Client: The target is the UPF0173 metal-dependent hydrolase Igni_1254 from Ignicoccus hospitalis.

Target sequence: MTTVKLTYFGHSAFHVEVDGVGIAIDPWITNPLSKTTLEDYLKNFKTDLVVITHAHEDHIGDALEIMRRTGAKFFSIHEIYVDLTQKGFQGIGANIGGPAKLDDVAPGLGIALTPATHSSYDKGVPTGAIIFKDGKALVYHAGDTGLFAEMQFIGELYAPKVALLPIGGHYTMDIEQALLATKLLRPEVVVPMHYNTFPPIRADPNEFKQKVESAGLAKVRVMEPGETVTFEF

Starting minibinder: MPYFDDDDNLVFDLDDPDERIQAFKILFQGEHDRALTSEDLRRWERETGGRPDAVSDEELQAAYRRVMRRYFGDDFQ

Modelled complex:
Amino acid sequence: MTTVKLTYFGHSAFHVEVDGVGIAIDPWITNPLSKTTLEDYLKNFKTDLVVITHAHEDHIGDALEIMRRTGAKFFSIHEIYVDLTQKGFQGIGANIGGPAKLDDVAPGLGIALTPATHSSYDKGVPTGAIIFKDGKALVYHAGDTGLFAEMQFIGELYAPKVALLPIGGHYTMDIEQALLATKLLRPEVVVPMHYNTFPPIRADPNEFKQKVESAGLAKVRVMEPGETVTFEF
Amino acid sequence: MPYFDDDDNLVFDLDDPDERIQAFKILFQGEHDRALTSEDLRRWERETGGRPDAVSDEELQAAYRRVMRRYFGDDFQ
């Protein structure tokens, strides 16, 4: 039984606490939809690791300030690792593949970077990330991505318990593509993200919920910015 | 939750205390190069009663676009 506390801050910004280990992912805490100030984030959330899925500014977000204030290391694809270490930050570089073992951060912690069909400037390829604890795939953050066939392999090999999926369209999957992604990934729970931050990515998360649940694919949790949900797996 | 209307303006329900705070956060970020702190929010609440009445809808939209241009570039509309 593993406790996962998931907090959404809007856009693609999450904090995942796994058995007391705090992991920020794409932490644009100060995005326009957020109800959380950066100071309140720093006060109320433990940050042991910062995961950055790709190099776009709305995903790097407040990561550098969080690391400066907390001393947390980052975790990213090699090219972001090279860039940020040249800027004086400490982190762990990886690439798309099997889980990196992060026992030095926390016993039994692992993170695998996945493909993502998007872009990341000249800072390597865009990624998603799967958080593992003691060999269980707990949370998949898809990053920014279109639909891609290898999602079926993520589902077959790992079937992450919670999938965080963009639904906003335009730059990422829309609702119809995320519906198929949910089928391929085989999660227990899906949380929609990356919508309603600016006009081109308008989406109705309740439409997504209705379609996924009507098809019997997963439970959908539509999270408000600032909301925390606790899971036991 | 805030939403975008048919003219692509970000709309807040200012009768909702949380949405008043979200609106103030955007105004603050549009004017300052630093993150809003809890003390900034408390000062705003003391000085204004938690109401962004002194700022027009056009000023709010301009602040929103100014914030977004920092992340998406100067071509953001």

Consultant: However plausible they look, all the structures and binding effects here are predictions, not measurements.

Client: What does D5E do, in the binder's first strand?

Consultant: Asp5 has a backbone hydrogen bond to the target's Arg202. With the swap, predicted affinity decreases, so the starting design remains the parent, the best so far and the base for the next variant. Glu5 keeps that bond, but contacts shift elsewhere: the binder gains some at the target's Leu33 and Asn196, while its Met68 and Leu-facing strand aside, Met68 and Phe72 leave the target's Trp28, a possible cost.

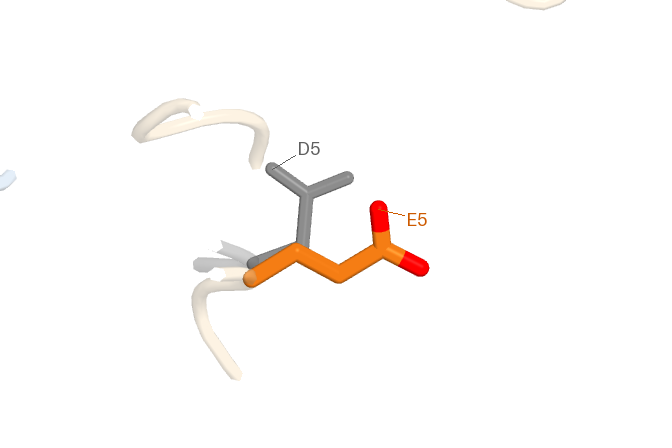
D5E with the old side chain gray and the new orange; target residues, blue in these close-ups, are too distant to appear. Throughout, dashed lines are the polar contacts of just the one model drawn; the text counts only contacts that most of the models share.

Client: And Q22R, in the first helix?

Consultant: Gln22 hydrogen-bonds to the backbone of the target's Leu33 and rests against Lys35. This variant slightly outperforms the parent in silico and replaces it. Arg22 preserves both contacts and also reaches the target's Ser34, so its extra length may help it cover this loop.

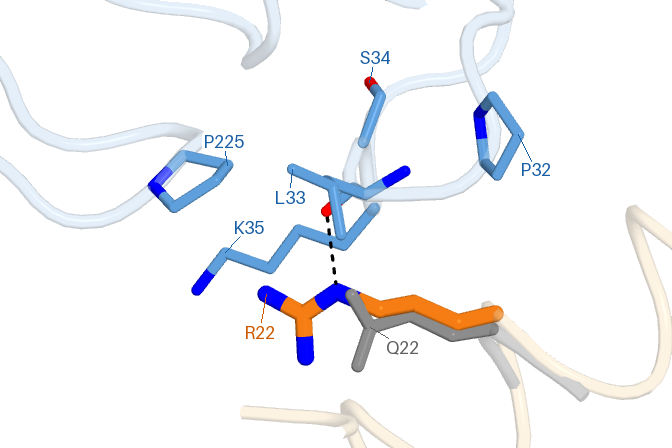
Q22R beside the target's Leu33, Ser34 and Lys35.

Client: What about K25M with Q29E, along the same helix?

Consultant: Both old residues hydrogen-bond to the target's backbone, Lys25 at Thr30 and Asn31, and Gln29 at Thr30. Predicted affinity is lower, and the pair is dropped. Met25 lies against the target's Lys35 and Thr37, while Glu29 only grazes Thr30. Neither new side chain normally donates hydrogen bonds, which may matter, but this variant cannot separate their effects.

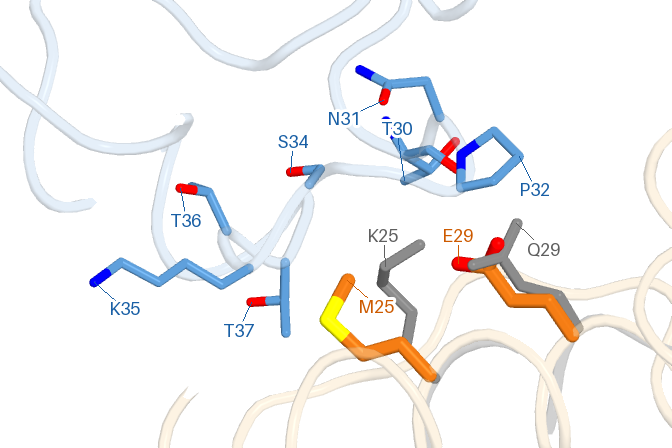
K25M and Q29E with the target's Thr30, Asn31, Lys35 and Thr37.

Client: And K25M paired with L36I?

Consultant: Lys25 has those same backbone bonds, and Leu36, in a binder loop, touches the target's Thr37. Predicted affinity decreases sharply, so the parent stays. The binder cannot be placed reliably on the target, leaving no contacts to explain the loss.

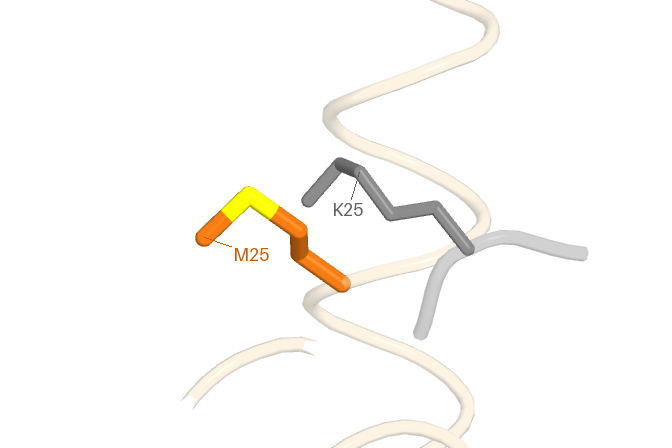
K25M, with the old binder overlaid on the new pose.

Client: What does Q29E do alone?

Consultant: Gln29 bonds to the backbone of the target's Thr30. Predicted affinity is essentially unchanged, and the swap is not kept. Glu29 again loses the bond, which therefore seems dispensable. That points to K25M, or the combination, as the trouble when these swaps come together.

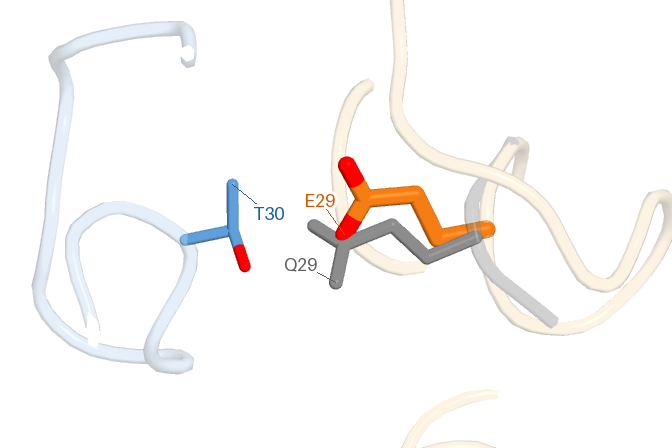
Q29E next to the target's Thr30.

Client: How about P2I, in the binder's opening loop?

Consultant: Pro2 just brushes the target's Leu33. The variant underperforms in silico and is set aside. Ile2 sits against Leu33 and gains a backbone hydrogen bond to the target's Asn196. However, the binder's Met1 leaves the target's Leu33 and Pro225, and its Arg22 switches hydrogen-bond partners. The local gain may come at the expense of these neighbors.

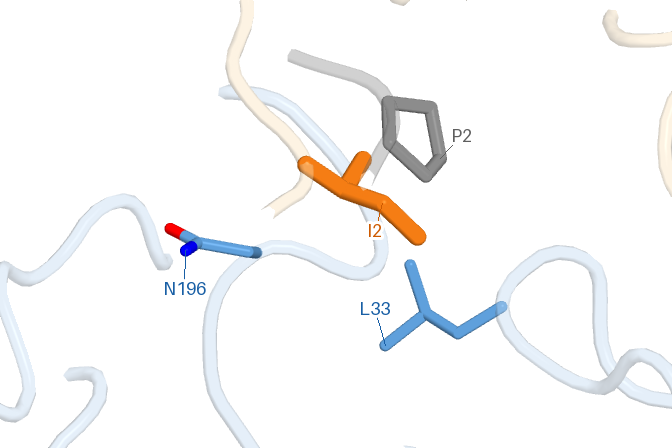
P2I with the target's Leu33 and Asn196.

Client: What happens with Y71F, in the third helix?

Consultant: Tyr71 lies against the target's Trp28 and Glu57 and hydrogen-bonds to Trp28. Predicted affinity is far lower, and Tyr71 stays. No dependable bound arrangement emerges. Phenylalanine lacks only the hydroxyl, so that group probably suits this partly polar patch.

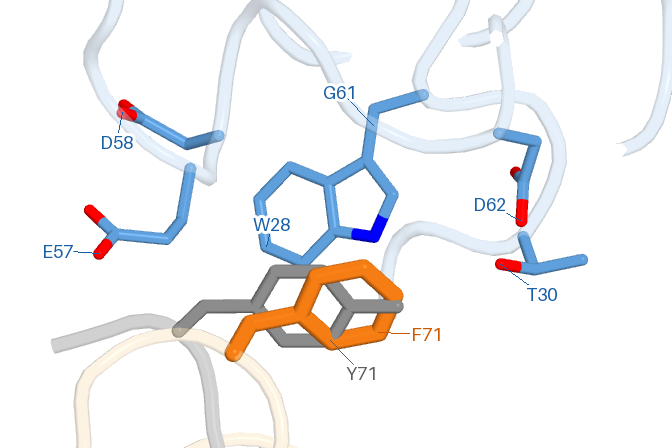
Y71F among the target's Trp28, Glu57 and Asp58.

Client: And R22D, back in the first helix?

Consultant: Arg22 bonds to the backbone of the target's Leu33 and runs along Ser34 and Lys35. This variant underperforms heavily in silico and is discarded. Its placement is too uncertain to interpret, but aspartate is short and cannot donate a side-chain hydrogen bond as glutamine and arginine can, a plausible reason.

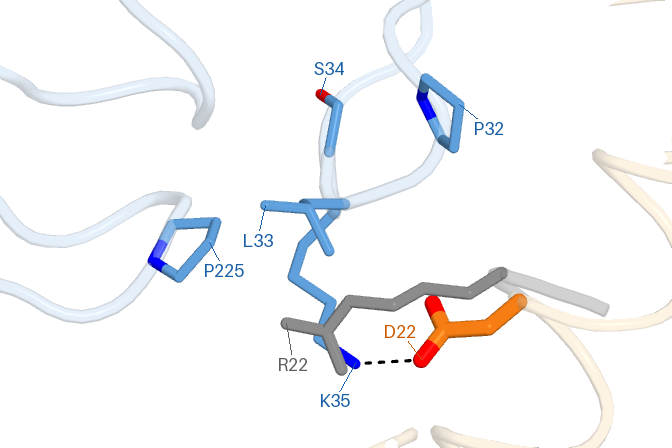
R22D near the target's loop from Pro32 to Lys35.

Client: What about K25M together with F72L?

Consultant: Lys25 bonds to the target's backbone at Thr30 and Asn31, while Phe72, in the third helix, touches the target's Trp28, Asp58 and Phe198. Predicted affinity increases, making this the parent. Met25 spreads over the target's Thr30, Lys35, Thr36 and Thr37, and Leu72 retains Asp58 and Phe198. The binder's Tyr71 gains contact with Asp58 but loses its hydrogen bond to Trp28, so that bond is not always needed. The smaller leucine may let methionine settle better than in its other pairings, though neither swap appears alone to claim the credit.

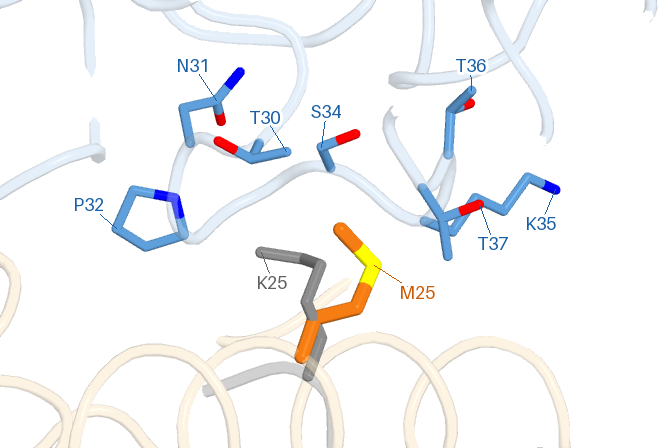
K25M with the target's Thr30, Lys35, Thr36 and Thr37.

Client: How does L10F fare, in the second strand?

Consultant: Leu10 scarcely reaches the target's Pro32. Predicted affinity holds about level, and the parent is retained. Phe10 contacts the target's Pro32 and Leu33, but more hydrophobic contact here apparently adds little.

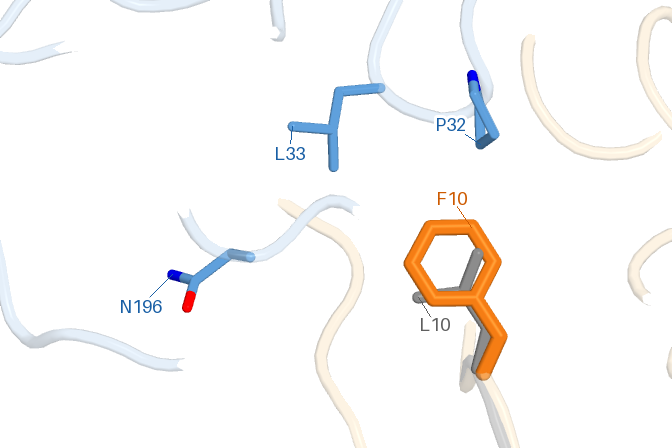
L10F beside the target's Pro32, Leu33 and Asn196.

Client: And E19D, in the first helix?

Consultant: Glu19 makes no consistent contact with the target. Predicted affinity is higher, and the swap is carried forward. Asp19 has the same charge on a shorter side chain and no lasting contact either, so the interface does not explain the gain.

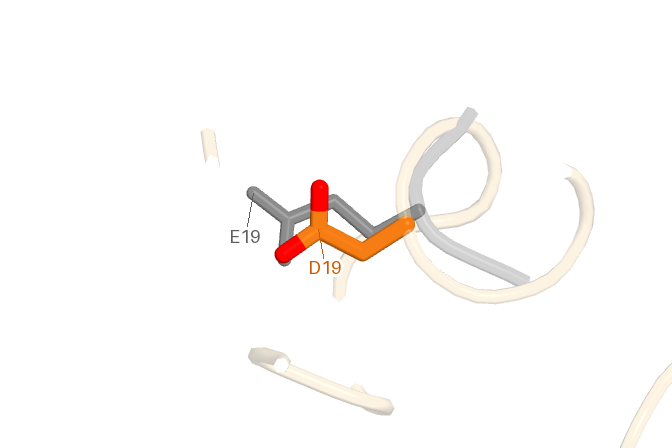
E19D, with no target residue near enough to draw.

Client: What does P2V do?

Consultant: Pro2, in the opening loop, still skims the target's Leu33. Predicted affinity decreases steeply, so proline stays. There is no trustworthy model of this complex. Since isoleucine also loses ground here, proline's rigid ring may help shape the loop.

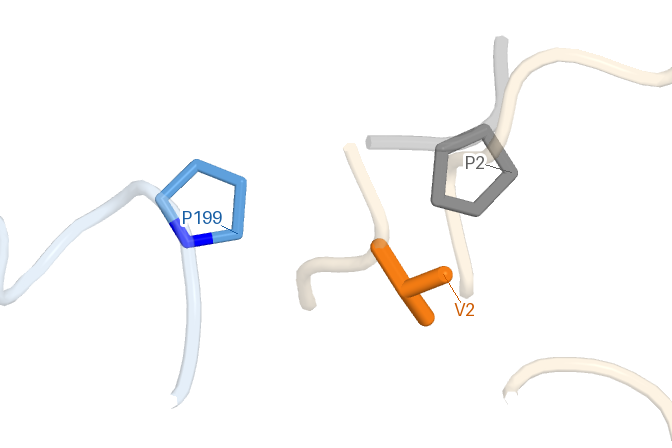
P2V and the target's Pro199, with the old binder overlaid on the new pose.

Client: And F4V, in the first strand?

Consultant: Phe4 nestles against the target's Asn196, Thr197, Phe198, Pro199 and Arg202. The variant underperforms by a wide margin in silico and is dropped. Its position on the target is unresolved, but valine is probably too small to cover this loop as the aromatic ring does.

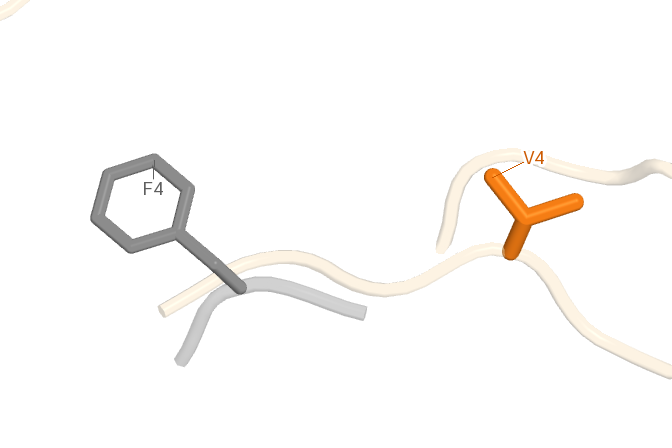
F4V, with the old binder overlaid on the new pose.

Client: How about D8G, in the second strand?

Consultant: Asp8 touches the target's Pro199 and forms a salt bridge with Arg202. Predicted affinity is lower, so the parent stands. Gly8 hardly meets Pro199, and the salt bridge disappears, as does the bond from the binder's Asp5 to Arg202. Losing hold of that arginine is the likely cost, and glycine may also loosen the strand.

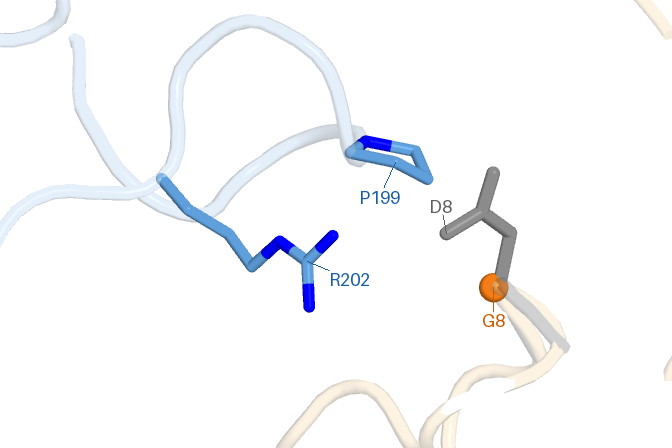
D8G with the target's Pro199 and Arg202.

Client: What about R22Q with M25S, both in the first helix?

Consultant: Arg22 covers the target's Leu33 through Lys35, and Met25 covers its Thr30 and Lys35 through Thr37. Predicted affinity is much lower, and neither swap is kept. Gln22 maintains arginine's contacts, including the backbone bond, whereas Ser25 has no stable partner. The binder's Met1, Ile21 and Leu36 lose contacts too. Removing methionine's bulk seems the likelier cause, though the pairing leaves that open.

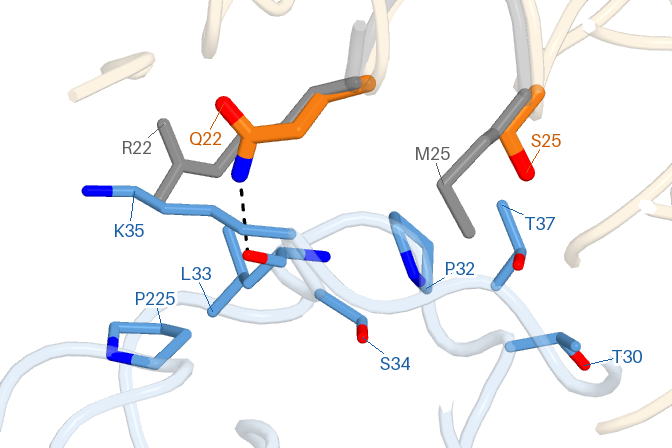
R22Q and M25S with the target's Thr30, Leu33, Lys35 and Thr37.

Client: Which design comes out best overall?

Consultant: The one carrying E19D, Q22R, K25M and F72L. Its predicted affinity is far higher than the starting design's, and its interface is modelled with confidence.

Final sequence: MPYFDDDDNLVFDLDDPDDRIRAFMILFQGEHDRALTSEDLRRWERETGGRPDAVSDEELQAAYRRVMRRYLGDDFQ

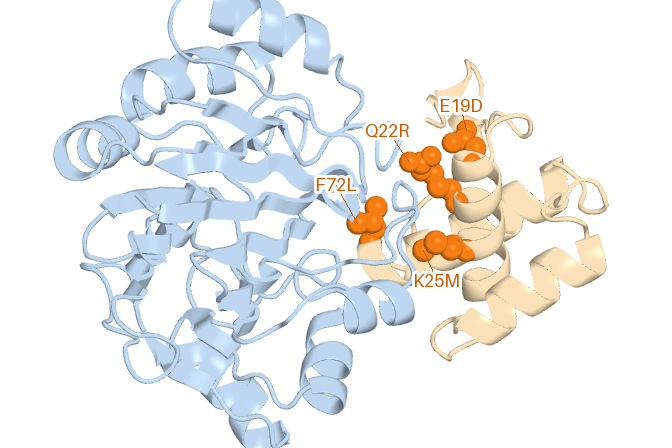
The final complex, with the target pale blue, the binder pale orange and the side chains that differ from the start as orange spheres.

Client: So what does this target want from a binder?

Consultant: The predictions favor covering its loops. Against the target's Asn196 to Arg202 stretch, they favor an aromatic ring at binder position 4 and an acidic side chain at 8. Along the target's Thr30 to Thr37 loop, they favor a long hydrogen-bond donor at 22, and methionine at 25 when leucine accompanies it at 72. Tyrosine at 71 suits the target's Trp28, Glu57 and Asp58. The binder's Tyr64 and Met68 also cover the target's Pro32, though no variant tests them.

Proline at 2 and aspartate at 5 and 19 are preferred for less evident reasons. The predictions argue against small replacements at 4, 8 and probably 25, aspartate at 22, valine or isoleucine at 2, and removing the hydroxyl at 71.